# Tuning a minibinder against ATP synthase subunit delta

The target is subunit delta of ATP synthase from the Microgenomates group, possibly just one domain of it.

Target sequence: MSSLLLSKLSTKDDLDILKGELESLEGAIYQSKDKYNEIIRSDIRSWVSEIVHKESAGKDVTKYIKELKNEIETVPVLSACIGFEPSSSFIESVSGWLKKNVDDKLVVDIVLNTMLLGGVQLSYAGKYLDLSLRKKISKELENVNFSKS

Starting binder, 84 residues: MEKEEEVDEDDEELKELEEVLIILQMLLQRMLRPRGPGGSSSRRRRRARRLKEIMQKLILLLIALYIRQTLRRERRRKRRRRRS

Predicted complex (target, then binder):
Amino acid sequence: MSSLLLSKLSTKDDLDILKGELESLEGAIYQSKDKYNEIIRSDIRSWVSEIVHKESAGKDVTKYIKELKNEIETVPVLSACIGFEPSSSFIESVSGWLKKNVDDKLVVDIVLNTMLLGGVQLSYAGKYLDLSLRKKISKELENVNFSKS
Amino acid sequence: MEKEEEVDEDDEELKELEEVLIILQMLLQRMLRPRGPGGSSSRRRRRARRLKEIMQKLILLLIALYIRQTLRRERRRKRRRRRS
Repeated sequence: MSSLLLSKLSTKDDLDILKGELESLEGAIYQSKDKYNEIIRSDIRSWVSEIVHKESAGKDVTKYIKELKNEIETVPVLSACIGFEPSSSFIESVSGWLKKNVDDKLVVDIVLNTMLLGGVQLSYAGKYLDLSLRKKISKELENVNFSKS
Repeated sequence: MEKEEEVDEDDEELKELEEVLIILQMLLQRMLRPRGPGGSSSRRRRRARRLKEIMQKLILLLIALYIRQTLRRERRRKRRRRRS
């Protein structure tokens, strides 16, 4: 299953909102069809409900929601910490580049970390890259100790 | 020995970009530091905003280089697995 919902997600926050929306829809459908219709109309963002309506048409809605929830758990996240508050346009630029060049479903989580002395920290695909001044100083002190031996 | 020579060029580019970002971050911190009563001038705030824009572009470039390097390594690893 390849949902258009995932292509429209840009950030980790947006992904987390969608997860909550799908939990609400799943809970409502187990109560009644009337409750599902109520929730999708009132508690779900309009662009999400439009795509869900289109993609679930002619299908088992319960199965569609479960498959979508499973697909969401596989969404890759690129996380970054920087030493100043990121602008919205910067976050959009990073998301757009990643979607175009890496994975259309990739989302970003870019946050301020004032404890960085400088540089950036990145996390992607289970790999961590620390390009901060704090890390560089610690590594240089370690290298000095080795060269004395 | 073979791997380290090939990776050294890619690591060099990331290292150089990392050093530039650290220097620019230190400069940004100095520009945003309060100067006591009277505050900062609008000219310094404008320069700080321009510096942030430059730093954000360099961070995007760093992310792109890191991802490209990671994808190259994954493709090499997949090829070796298939041969064994």

The site is largely hydrophobic and combines a target helix (Phe90, Val94, Trp97), strands (Leu122, Leu131), a loop (Gly83, Phe84, Ser87) and a further helix (Leu133, Lys136). The binder meets it with two helices. All structures and outcomes here are computed, and none is measured.

Each mutant is compared with the parent, the best design up to that point. Substitutions are always in the binder, and residues cited with numbers from 78 upward are the target's.

## 1. K52H and M55Q

The K52H/M55Q mutant is predicted to bind the target worse. In the parent, Lys52 and Met55 of helix 2 both lie against target Phe84. The mutant cannot be placed reliably, but shorter or more polar side chains plausibly cover that ring less well.

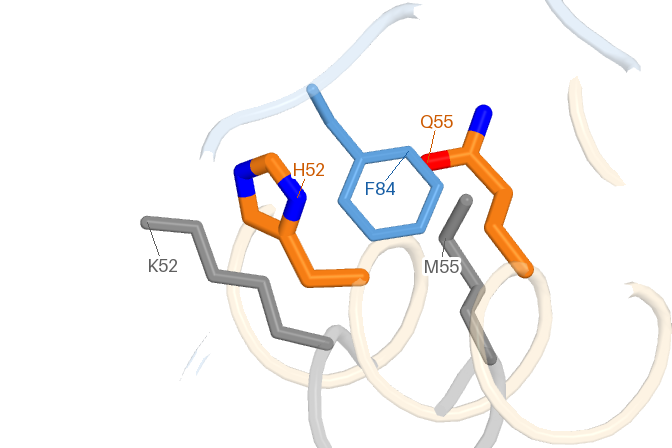
K52H and M55Q beside target Phe84, with old side chains gray, new ones orange and target residues blue. Only one of the repeated predictions is pictured each time, with dashes for its possible hydrogen bonds; the discussion ignores those that don't recur across predictions.

## 2. I63L and T70E

When you put I63L and T70E into helix 2, predicted affinity falls sharply. Ile63 rests on target Val94 and Leu122, while Thr70 only grazes Lys127. No dependable pose emerges, so either leucine's different branching or the added charge could be responsible.

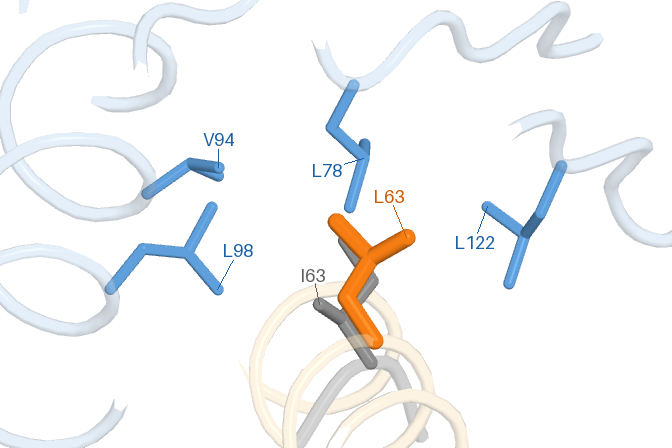
I63L among target Leu78, Val94, Leu98 and Leu122.

## 3. Q25F and Y66E

With Q25F and Y66E, modelled affinity drops steeply, and the binder's position becomes uncertain. Gln25 in helix 1 hydrogen-bonds to the target's Gly83 backbone, which phenylalanine's side chain cannot do. Tyr66 in helix 2 covers Leu122 and Leu129, probably poor neighbors for a carboxylate.

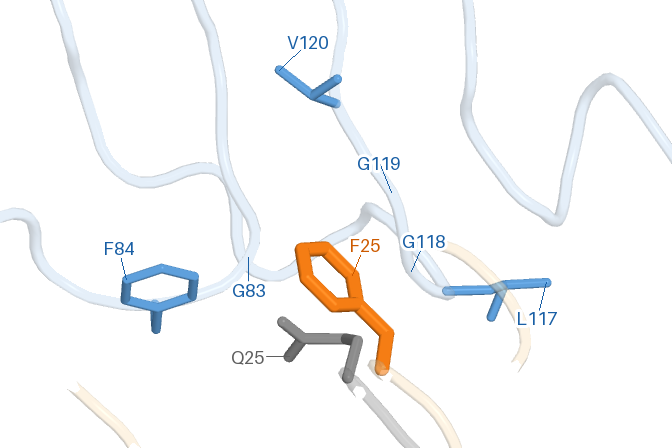
Q25F, overlaid on the parent's pose, near target Gly83, Phe84 and Gly118.

## 4. I22S and Y66I

Once I22S and Y66I are introduced, the predicted interaction weakens greatly, again without a trustworthy pose. Ile22 in helix 1 touches target Leu133, and Tyr66 spans Leu122 and Leu129. Both replacements are smaller and may leave hydrophobic surface uncovered.

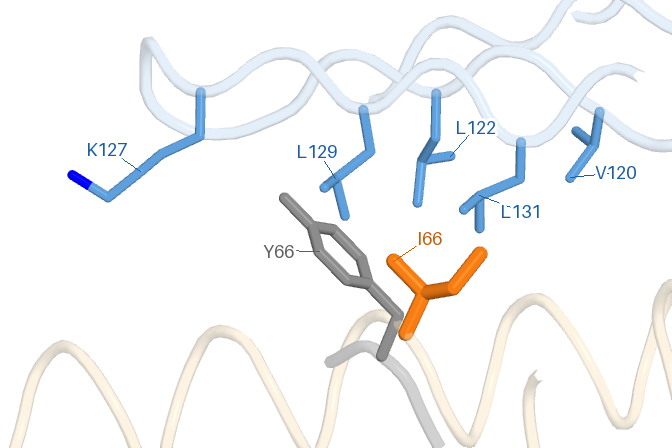
Y66I near target Leu122, Lys127 and Leu129.

## 5. E18Q and R77E

Following E18Q and R77E, predicted binding is greatly enhanced, and this mutant becomes the parent. Glu18 in helix 1 simply leans on target Leu131. Gln18 also hydrogen-bonds to that residue's backbone, perhaps because an amide can donate as well as accept. Elsewhere, Ile63 gains Leu78 and Met26 loses Leu133. Position 77 has no lasting contact in either form, although its charge reversal could contribute.

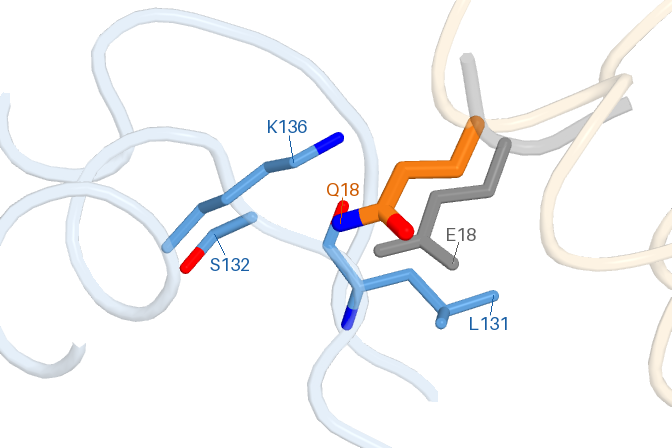
E18Q beside target Leu131, Ser132 and Lys136.

## 6. D11A and Q56E

The D11A/Q56E mutant is expected to bind about equally well, so the parent stays. Position 11 makes no persistent contact either way. In helix 2, Glu56 has nearly the shape of Gln56, and it preserves both the packing on target Phe84 and Phe90 and the hydrogen bonds to Ser87.

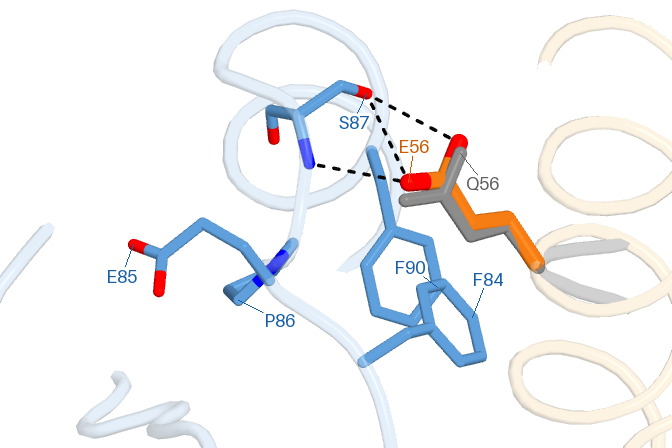
Q56E near target Phe84, Ser87 and Phe90.

## 7. I59G and R73A

When you put I59G and R73A into helix 2, computed affinity falls heavily, and no convincing pose remains. Ile59 nestles among target Ile82, Phe84 and Phe90, whereas Arg73 has no regular partner. Glycine is the likelier cause, since it removes that packing and tends to destabilize helices.

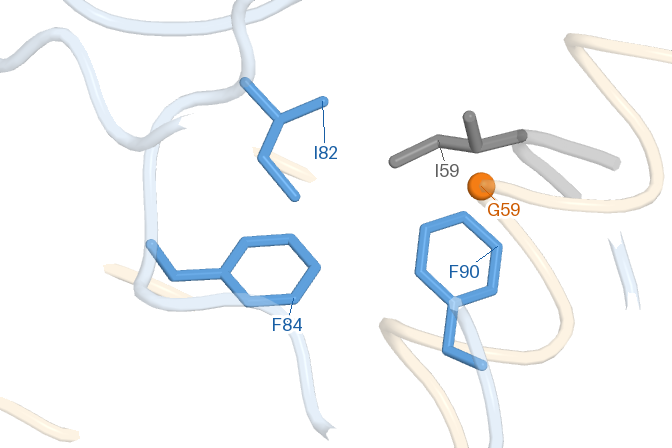
I59G, overlaid on the parent's pose, with target Ile82, Phe84 and Phe90.

## 8. Q18V and I22E

With Q18V and I22E, predicted affinity falls a long way. Val18 still touches target Leu131 but loses the backbone hydrogen bond. Glu22 leaves Leu133 for Gly118, suggesting that a charge is poorly suited to the leucine.

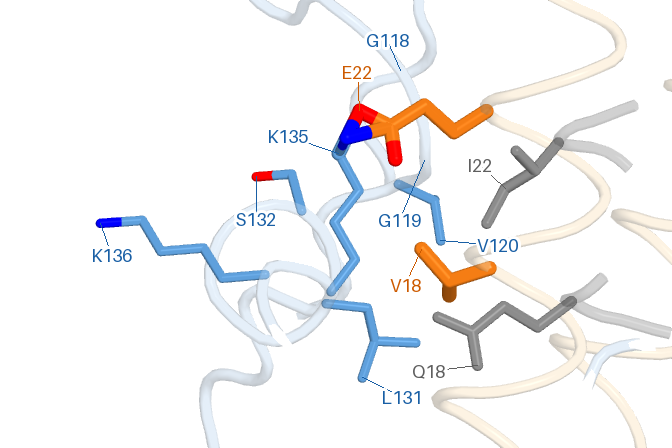
Q18V and I22E near target Gly118, Leu131 and Lys136.

## 9. L60M and A64K

Once L60M and A64K are introduced, the modelled interaction strengthens. They join E18Q and R77E in the new parent. Leu60 contacts Val94 and Trp97 on the target helix, while the more flexible Met60 contacts Ser93 and Val94. Lys64 keeps alanine's contact with Trp97, and its long chain may cover the ring better.

Helix 2 seems to resettle. Tyr66 gains a hydrogen bond to the Tyr124 backbone and Ile67 reaches Leu98, while Gln56 loses its bond to the Ser87 side chain and Ile63 loses Leu78. Neither substitution can be credited alone.

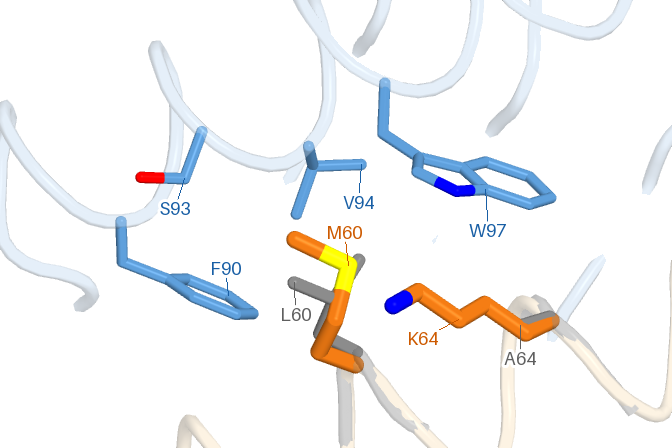
L60M and A64K against target Ser93, Val94 and Trp97.

## 10. I22H and Q25F

Following I22H and Q25F, predicted binding is reduced. His22 keeps isoleucine's contact with target Leu133, touches Lys136 and hydrogen-bonds to the Leu131 and Leu133 backbones. Phe25 adds contact with Leu117 but gives up the Gly83 hydrogen bond. Binder Glu19 also loses its salt bridge to Lys136, so the losses apparently outweigh the gains.

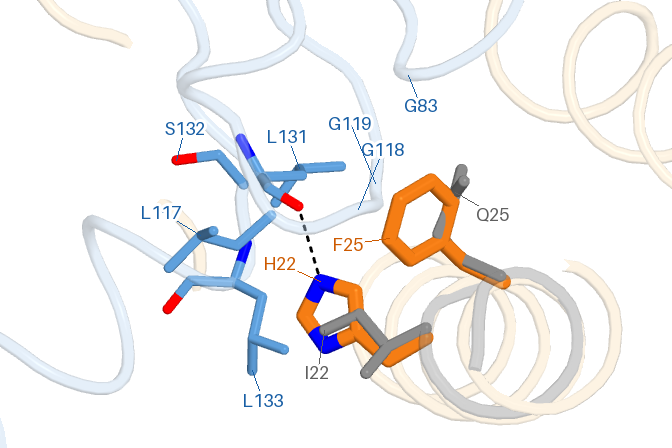
I22H and Q25F near target Gly83, Leu117, Leu131 and Leu133.

## 11. I22H and Q69T

The I22H/Q69T mutant is predicted to bind far worse. His22 makes the same backbone bonds and touches target Gly118, Leu133 and Lys136, while position 69 has no steady partner before or after. These contacts do not explain the drop, though burying a polar ring may cost more than its bonds repay.

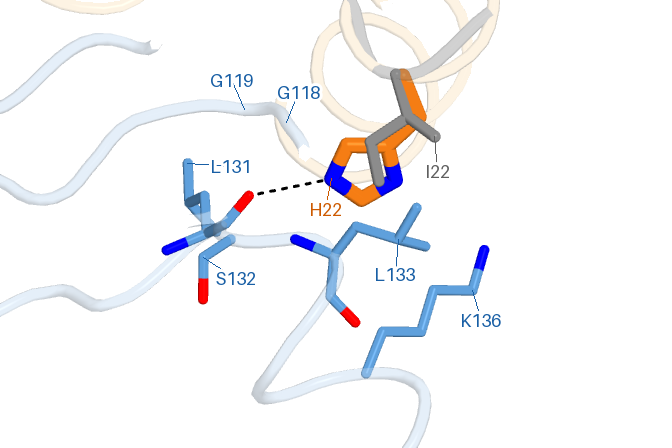
I22H among target Gly118, Leu131, Leu133 and Lys136.

## 12. K15T and Q25F

When you put K15T and Q25F into helix 1, expected affinity falls markedly. Neither residue at position 15 engages the target consistently. Phe25 lies on target Gly118 and Gly119, abandoning Gly83 and its hydrogen bond. Binder Leu28 loses Phe84, although Gln56 regains its Ser87 side-chain bond. The exposed loop backbone may need a polar partner.

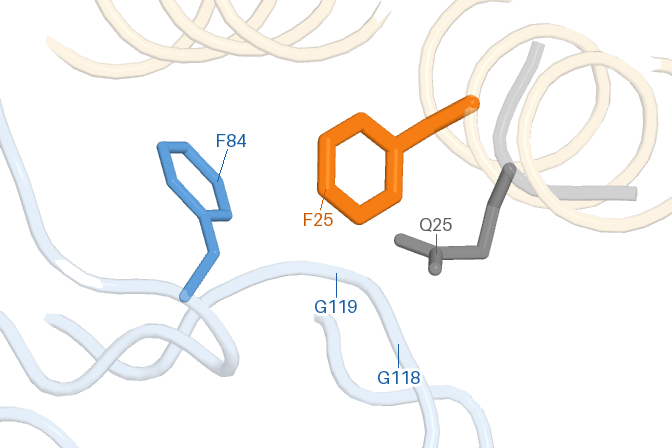
Q25F near target Phe84, Gly118 and Gly119, with the parent overlaid on the new pose.

## 13. Q56E and L62I

With Q56E and L62I, predicted affinity stays roughly where it was, and the parent is retained. Glu56 keeps glutamine's contacts and adds a bond to the target's Ser87 side chain. Ile62 holds Val120 but loses leucine's contacts with Leu122 and Leu131. The effects may cancel, or both may be small.

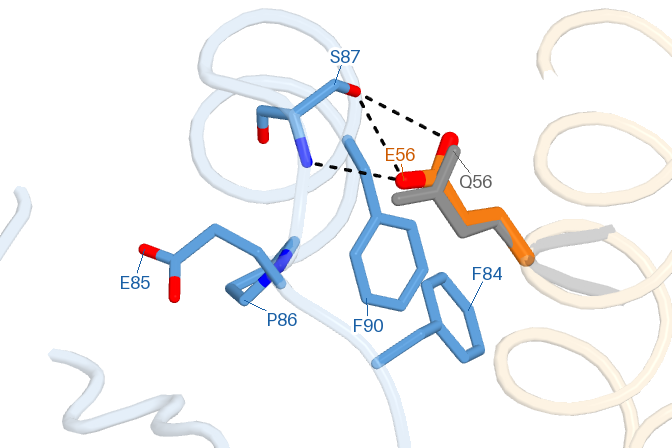
Q56E with target Phe84, Ser87 and Phe90.

## 14. E19R and I22H

Once E19R and I22H are introduced, the computed interaction weakens severely. Arg19 loses glutamate's salt bridge to target Lys136 and may be repelled by it. His22 touches Leu133, as isoleucine does, but forms no backbone bonds here to offset its polarity.

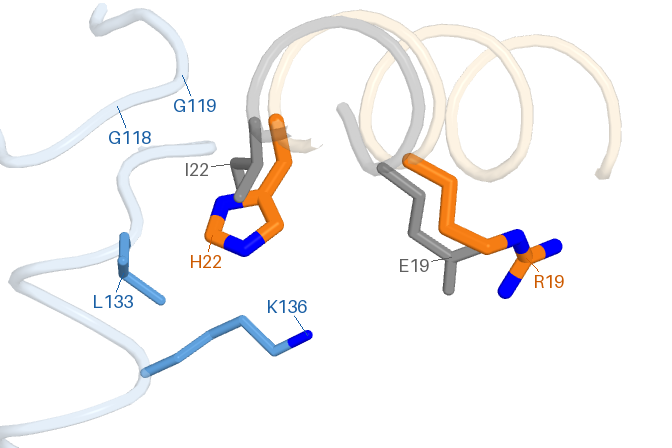
E19R and I22H near target Leu133 and Lys136.

## 15. Q18Y and I63M

Following Q18Y and I63M, predicted binding is much reduced. Tyr18 trades the hydrogen bond to the target's Leu131 backbone for one to Ser132 and reaches Lys136, possibly displacing Glu19, whose salt bridge disappears. Met63 retains Val94 and Leu122, but binder Leu62 loses Leu122. Gains elsewhere, including Met60 on Trp97, apparently do not compensate.

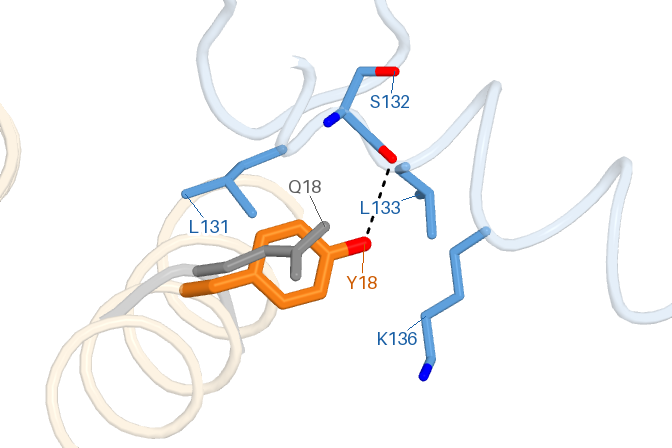
Q18Y beside target Leu131, Ser132 and Lys136.

## 16. K52M and Q56I

The K52M/Q56I mutant is expected to bind far worse. Met52 still rests on target Phe84. Ile56 keeps Phe84 and Phe90 but cannot hydrogen-bond to the Ser87 backbone, which both glutamine and glutamate do. Binder Leu28 and Leu62 also lose packing, despite gains at Gln25 and Met60. The missing polar anchor may let the helices shift.

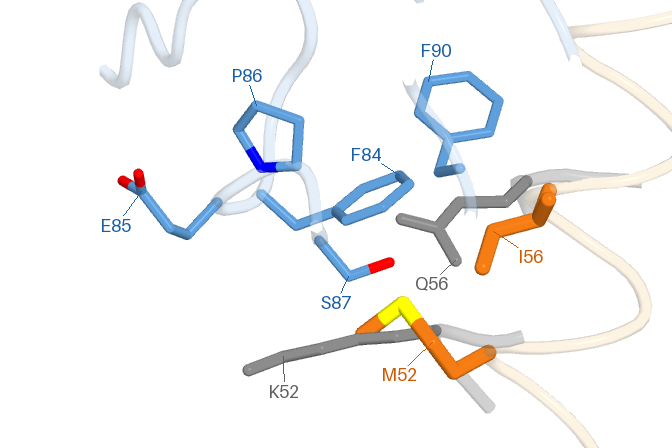
K52M and Q56I near target Phe84, Ser87 and Phe90.

## What this target wants from a binder

The best design is mutant 9, carrying E18Q, L60M, A64K and R77E. It is predicted to bind far better than the starting binder, with a confidently modelled interface.

Final sequence: MEKEEEVDEDDEELKELQEVLIILQMLLQRMLRPRGPGGSSSRRRRRARRLKEIMQKLIMLLIKLYIRQTLRRERREKRRRRRS

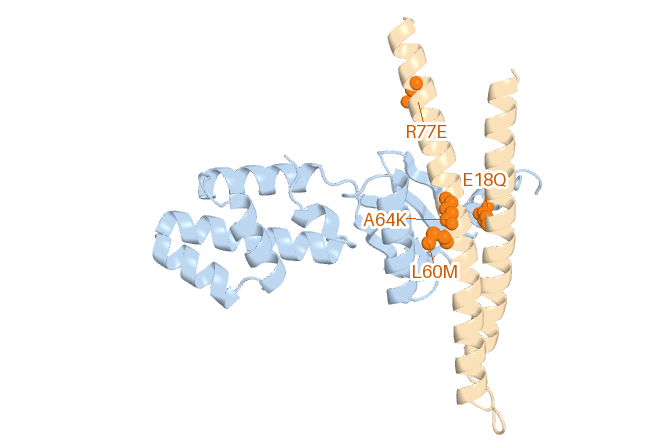
The final complex, with the target pale blue, the binder pale orange and substituted side chains as orange spheres.

Because substitutions come in pairs, preferences at single positions are inferences. The predictions favor a hydrophobic face on helix 2: Met55 and Ile59 at target Phe84, Leu62 and Ile63 at Leu122, and Tyr66 and Ile67 around Tyr124. Met60 and Lys64 together suit the target helix bearing Val94 and Trp97. On helix 1, nonpolar Ile22 is favored against Leu133.

Around this core, the models favor well-placed polar groups: Gln18 for the Leu131 backbone, Gln25 for the Gly83 backbone, glutamine or glutamate at 56 for Ser87, and acidic Glu19 for Lys136. They argue against shrinking core side chains, placing polar residues at 22, reversing the charge at 19, or swapping these hydrogen-bonding groups for aromatic or aliphatic ones, even when the replacement touches more of the target.